User: A glutamate on a target helix is hydrogen-bonded by both backbone and side chain of my antibody's light CDR-L1. The target is a DUF3088 domain-containing protein from Vibrionaceae.

Target sequence: MKPILFVLKMPFQDEGESWICSHCALIEGAIQVNQSWEDHIDIRRIDFPKPRREVVELIGEDKQWLPVLILEDNVTLTDPIEIINYLASTFGGAKVHP

Starting Fv: VH: DVQLQESGPSLVKPSQTLSLTCSVTGDFDYKLVWSWIRKFPGNRLEYMGYVDGDGNTYYNPSLKSRISITRDTSKNQYYLDLNSVTTEDTATYYCANNNGDYWGQGTLVTVSA VL: DIVLTQSPATLSVTPGNSVSLSCRASQSVYRSLHWYQQKSHESPRLLIKYALYRVSGIPSRFRGRGRGTRFRLSINSVETEDFGMYFCQQSLLDPATFGGGTKLEIK

Structure prediction before any mutation:
């Protein structure tokens, strides 16, 4: 089963203003740099308003924070640096510079 | 299931090149990053480096450019060359996928005159 | 390199009792800290990944916790099959590094 990566679809509207999510933006940048990752992961871009049904179906209503990378053994990673470094360590590519 | 098997000489003389092969068999769904790890006498583990699906490599700086890791994708084989060995390179050598899910059984390499 | 310091070096326990093993990182590794078991003449076996998550097939008596620089592996009601070496490993920064290990032995 491919890892599933949920990120917020950007830009998104909240209270009449347009936003980006900084954590999701870092991941989207990493995906752009490491384009081969798209062959190995299921990237799903989720609308901002809750309930985020695709997320709820996989990890429950109490874990709707994004971004999230869902792996086997019920592993969920939510830190963008850890997500990017996991993908690079698993599938090759560039990691986040320290 | 994925199985890894290290092969190569068990005895290497100082100043020679240690050359090992990792053969990977079984059913795996995507390209993985493959790494070499060694365990010294006294239970110290050292991560040596990796090769990815495109052939890009990373080597531990502690090995001072003595290391080369390569792959043959047609054979699902991964190779370790360690140049100019000394007795301090005596260790059990393992191949593994980089995330540590699959390990070979390990091969003891003794460097001795 | 990120240094991982494991303590104690040796831990003697009577089967049935519980233990806790410590791993300290020289800088934050977030949750990118993993625990391995290695018995004599065997390859390392991944027990816990990302500080908290048991690998499939690992008994529930193994529990990991921690983040940042301080991590623990707990083994509740130690069984005779649990004796051996335990290593922590970080995967946040290359090169990945291992702790010096804790030997779990029968008291």
């Amino acid at each position: 089963m491919k890892p599933i990566l949920f990120v917020l679809k950007m830009p998104f509207q909240d209270e009449g203003e347009s936003w980006i999510c900084s954590h999701c933006a870092l991941i989207e940048g990493a995906i752009q740099v490491n384009q081969s990752w798209e062959d190995h992961i299921d990237i799903r871009r989720i609308d901002f308003p809750k309930p985020r049904r695709e997320v709820v179906e996989l990890i429950g209503e109490d874990k709707q924070w994004l971004p999230v990378l869902i792996l086997e053994d019920n592993v969920t990673l939510t830190d963008p640096i850890e997500i990017i470094n996991y993908l690079a360590s698993t599938f090759g590519g560039a990691k986040v510079h320290p | 299931d994925v199985q890894l098997q290290e092969s190569g000489p068990s005895l290497v003389k100082p100043s020679q090149t240690l050359s090992l092969t990792c053969s990977v068999t079984g059913d795996f769904d995507y390209k993985l990053v493959w790494s070499w790890i060694r365990k010294f006498p006294g239970n110290r583990l050292e991560y040596m480096g990796y090769v990815d699906g495109d052939g890009n490599t990373y080597y531990n700086p502690s090995l001072k450019s003595r290391i080369s890791i390569t792959r043959d994708t047609s054979k699902n084989q991964y190779y370790l060359d360690l140049n100019s060995v000394t007795t301090e390179d005596t260790a059990t050598y393992y191949c593994a996928n980089n995330n540590g899910d699959y390990w070979g059984q390990g091969t003891l390499v003794t460097v001795s005159a | 390199d990120i240094v991982l310091t494991q303590s104690p070096a040796t831990l003697s326990v009577t089967p049935g009792n519980s233990v806790s093993l410590s791993c300290r990182a020289s800088q934050s590794v977030y949750r990118s800290l993993h625990w391995y078991q290695q018995k004599s003449h065997e390859s390392p076996r991944l027990l816990i990944k990302y500080a908290l998550y048991r690998v499939s097939g690992i008994p529930s008596r193994f529990r990991g916790r921690g983040r940042g620089t301080r991590f623990r592996l707990s083994i509740n009601s130690v069984e005779t099959e649990d004796f051996g070496m335990y290593f922590c490993q970080q995967s946040l920064l290359d090169p990945a590094t291992f702790g010096g290990g804790t030997k779990l032995e029968i008291k």

Expert: That is target E82, numbering each chain sequentially. The structures and binding changes discussed here are a model's predictions, not observations. Each trial is compared with the reference, the best design so far.

User: What does heavy Y30R do?

Expert: This CDR-H1 tyrosine has no steady target contact. Predicted affinity is about unchanged, and arginine finds no partner either.

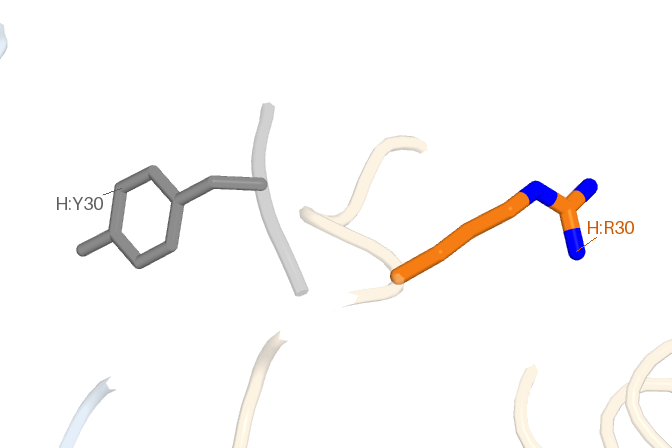
Heavy Y30R, with the old binder overlaid on the new pose: old side chains are gray, new ones orange and target residues blue, though none is near enough here. Each close-up shows one of several predicted models, with close polar atoms joined by dashes; the discussion ignores those that don't recur across predictions.

User: And light Y53K?

Expert: In CDR-L2, the tyrosine lies against target N74 and V75 and hydrogen-bonds to the backbone and side chain of T76. Predicted affinity decreases sharply. No reliable pose emerges, but lysine probably cannot replace the ring's packing and the hydroxyl's bonds.

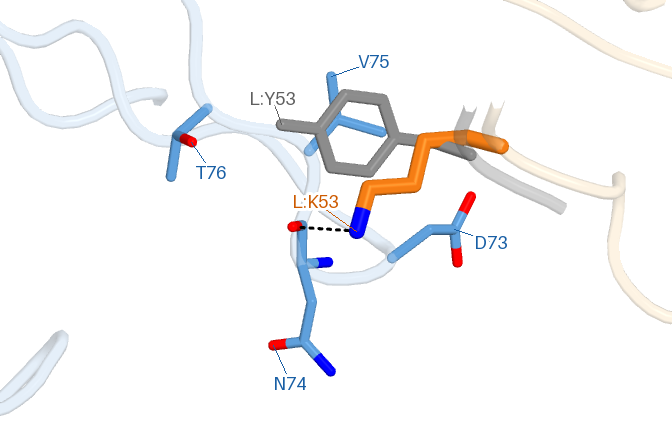
Light Y53K beside target D73, N74, V75 and T76.

User: What about light D94V?

Expert: This CDR-L3 aspartate forms a salt bridge with target K95. The mutation is expected to reduce affinity. Its pose is uncertain, though losing the charge pair is a plausible cause.

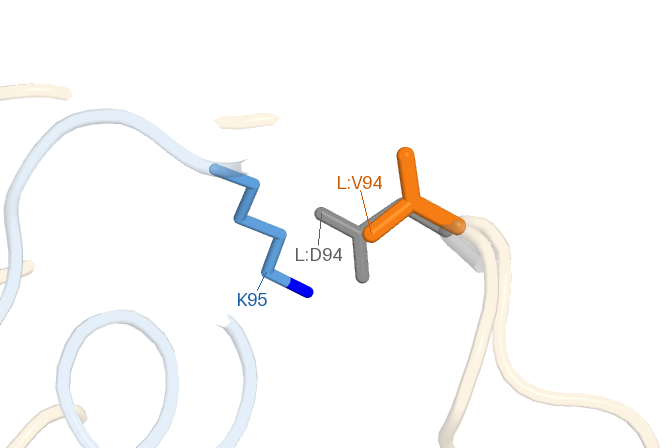
Light D94V beside target K95.

User: How does light K49F fare?

Expert: This framework lysine rests against target D73 and V75, forming a salt bridge with D73. Predicted affinity decreases greatly. The variant cannot be placed confidently; presumably a neutral ring is a poor partner for the aspartate.

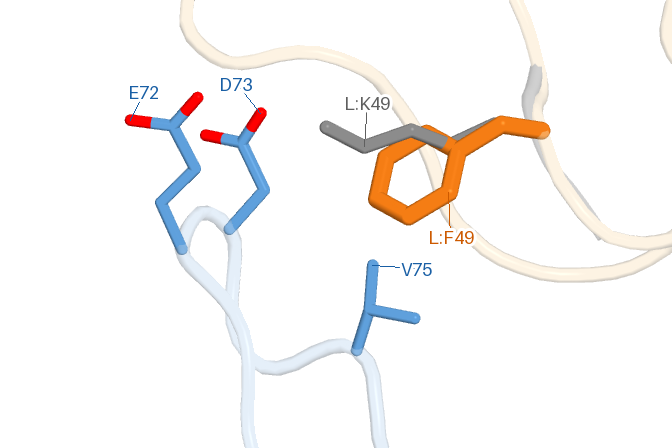
Light K49F overlaid on the earlier pose, with target E72, D73 and V75.

User: And heavy N56D?

Expert: The asparagine, in CDR-H2, makes no lasting contact. Predicted affinity holds about level. Aspartate also stays unengaged, which may be why its charge matters little.

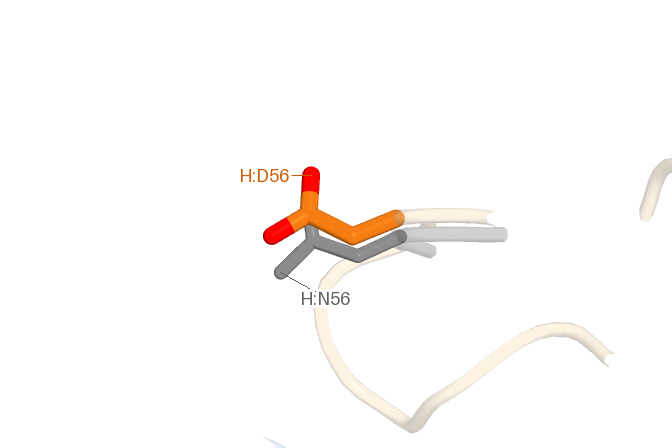
Heavy N56D, with no target residue close enough to draw.

User: What happens with light S91A?

Expert: This CDR-L3 serine only grazes target S89 and K95. Predicted affinity hardly moves. Alanine still brushes K95, and light L92 gains packing against target E82. The hydroxyl seems dispensable.

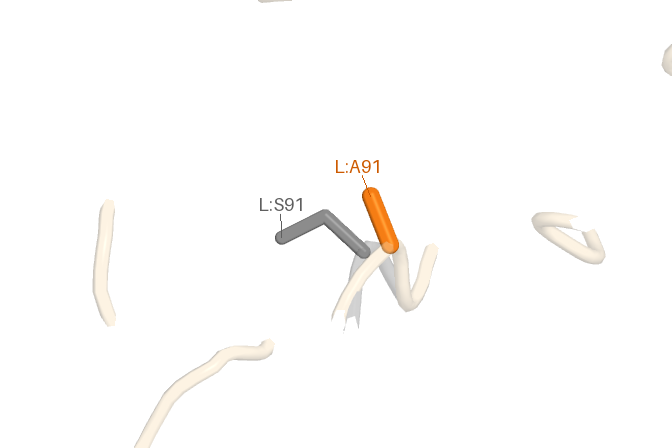
Light S91A, with no target residue in drawing range.

User: And light S56N?

Expert: The backbone of this CDR-L2 serine hydrogen-bonds to target D73. Predicted affinity stays similar, so the starting design remains the reference. That bond disappears, as do light K49's packing against D73 and heavy V33's backbone bond to target T90. The contacts do not explain why these losses are tolerated.

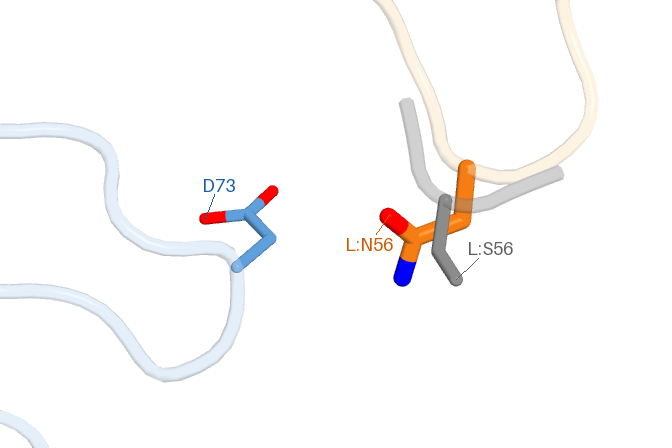
Light S56N beside target D73.

User: What does light A96Y do?

Expert: This CDR-L3 alanine has no consistent target contact. The mutation is expected to enhance affinity and joins the reference. Tyrosine just reaches target S89 and K95, while heavy N99 gains a hydrogen bond to S89. The larger side chain may help by positioning its neighbours.

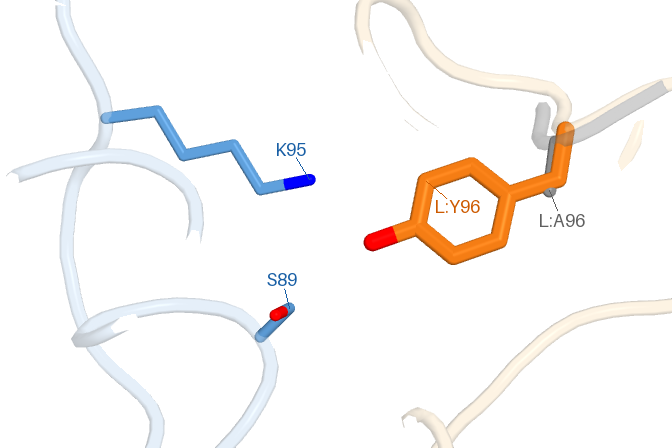
Light A96Y beside target S89 and K95.

User: What about light Y30K?

Expert: In the reference, this CDR-L1 tyrosine leans on target D79 and E82. Predicted affinity increases greatly, and the mutation is carried forward. Lysine keeps both contacts and adds a salt bridge to D79, so positive charge likely suits this acidic patch.

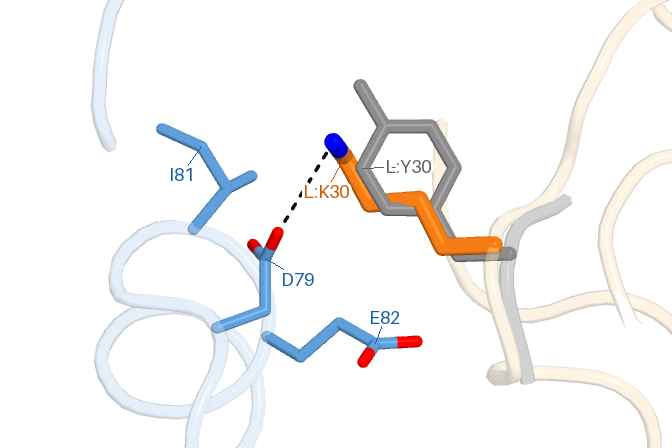
Light Y30K beside target D79, I81 and E82.

User: And light K30R?

Expert: This replaces the lysine that touches target E82 and pairs with D79. Predicted affinity decreases, so lysine stays. Arginine retains those contacts and adds target I81, leaving the loss unexplained by contacts alone. Its broader charged group may fit less well.

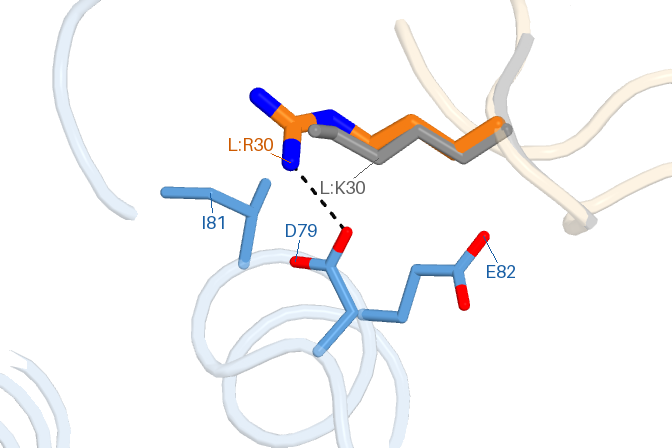
Light K30R beside target D79, I81 and E82.

User: How about light S32R together with light Y53N?

Expert: The CDR-L1 serine hydrogen-bonds to target E82 through backbone and side chain; the tyrosine meets target N74, V75 and the T76 backbone. The pair is expected to reduce affinity severely and is dropped. There is no dependable pose. Crowding at E82 or loss of the ring could be responsible, but this trial cannot separate them.

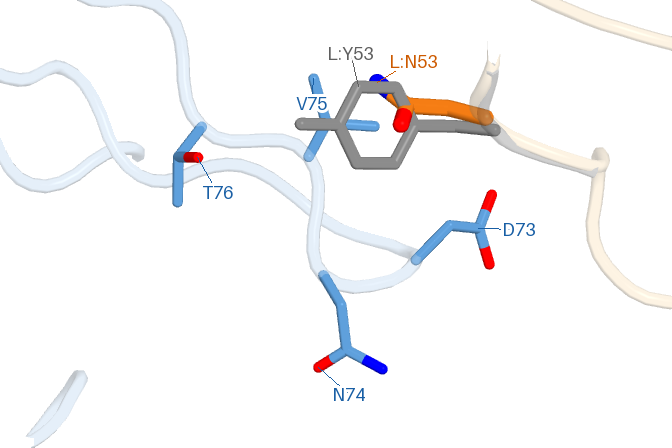
Light Y53N overlaid on the earlier pose, with target D73, N74, V75 and T76.

User: And heavy K31Y with heavy L32R?

Expert: Both CDR-H1 residues skim target T90 in the reference, and the lysine also brushes F91. Predicted affinity increases, making this the new reference. Heavy Y31 sits against T90, while heavy R32 contacts target H40 and F91 and bonds backbone to backbone with T90. Heavy Y30 now reaches target P3 and hydrogen-bonds to target Y86, which light Y50 stops packing against. The loop apparently settles more snugly, though neither mutation can be credited alone.

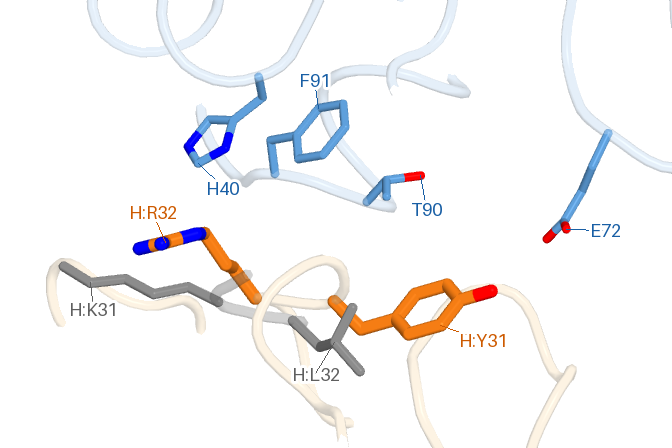
Heavy K31Y and L32R beside target H40, E72, T90 and F91.

User: What of heavy Y31H with light Y96R?

Expert: Heavy Y31 rests on target T90, and light Y96 now hydrogen-bonds to target S89. Predicted affinity is essentially unchanged, so both tyrosines remain. Histidine only grazes T90, arginine keeps the S89 bond, and packing appears between heavy N99 and S89 and between light Y50 and target Y86. Gains and losses may cancel.

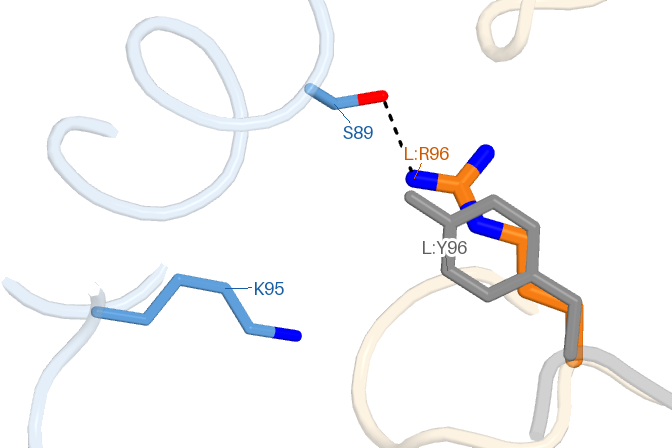
Light Y96R beside target S89 and K95.

User: What does heavy N99Y do?

Expert: This CDR-H3 asparagine hydrogen-bonds to target S89 and T90. Predicted affinity decreases steeply. The pose shifts, leaving tyrosine in faint contact with target T76. Heavy Y31 loses its packing against T90, and heavy D52 loses target G92 and G93. The ring is probably too bulky here.

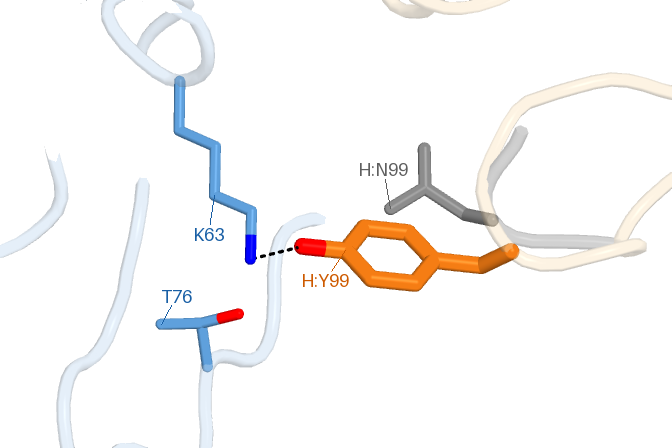
Heavy N99Y, with the old binder overlaid on the new pose, near target K63 and T76.

User: And heavy N99S?

Expert: It replaces the same asparagine bridging target S89 and T90, and is expected to reduce affinity. Serine bonds only to S89, suggesting it is too short to serve both partners. Asparagine stays.

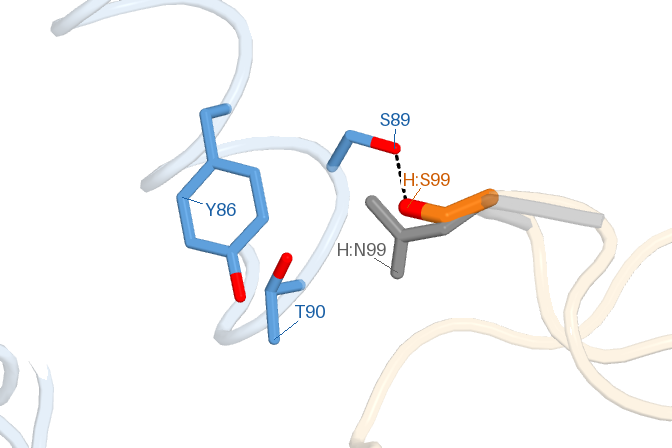
Heavy N99S beside target Y86, S89 and T90.

User: How does light D94S fare?

Expert: The aspartate still pairs with target K95 in the reference. With serine, predicted affinity decreases. A hydrogen bond replaces the salt bridge, and heavy N98 loses its bond to target S89. Taken with the valine trial, this suggests that the negative charge matters, beyond polarity alone.

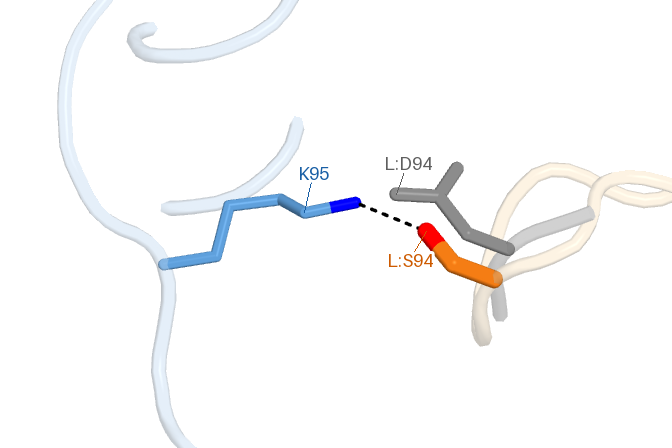
Light D94S beside target K95.

User: Which design is best overall?

Expert: The one carrying light A96Y and Y30K with heavy K31Y and L32R. Its predicted affinity increases greatly over the start, and its interface is modelled with confidence.

Final Fv: VH: DVQLQESGPSLVKPSQTLSLTCSVTGDFDYYRVWSWIRKFPGNRLEYMGYVDGDGNTYYNPSLKSRISITRDTSKNQYYLDLNSVTTEDTATYYCANNNGDYWGQGTLVTVSA VL: DIVLTQSPATLSVTPGNSVSLSCRASQSVKRSLHWYQQKSHESPRLLIKYALYRVSGIPSRFRGRGRGTRFRLSINSVETEDFGMYFCQQSLLDPYTFGGGTKLEIK

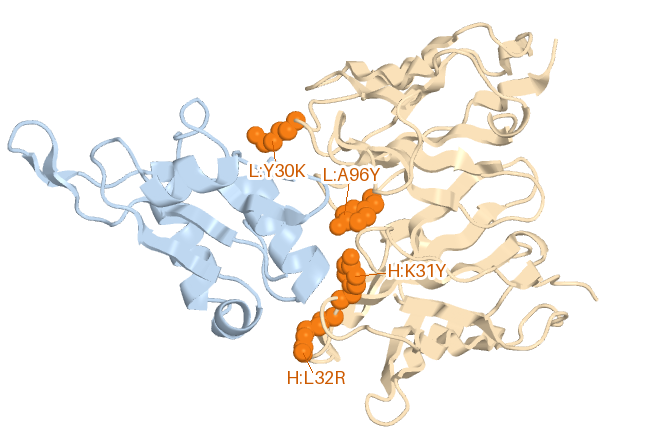
The final complex, with the target pale blue, the binder pale orange and side chains that differ from the start as orange spheres.

User: So what does this target want from a binder?

Expert: The predictions favor matched charges: lysine at light 30 against target D79 and E82, lysine at light 49 against target D73, and aspartate at light 94 against target K95. They also favor tyrosine at light 53 along target N74 to T76. Small, polar light S32 holds target E82, though its contribution is never isolated.

Around target S89 and T90, they favor asparagine at heavy 99 to bond both, and a large hydrogen-bonding side chain such as tyrosine at light 96. Heavy Y31 and R32 are favored as a pair, covering target H40, T90 and F91 alongside heavy Y30.

They disfavor neutralizing the salt bridges, swapping light K30 for arginine, replacing the light Y53 ring, and putting either a bulky ring or a shorter side chain at heavy 99.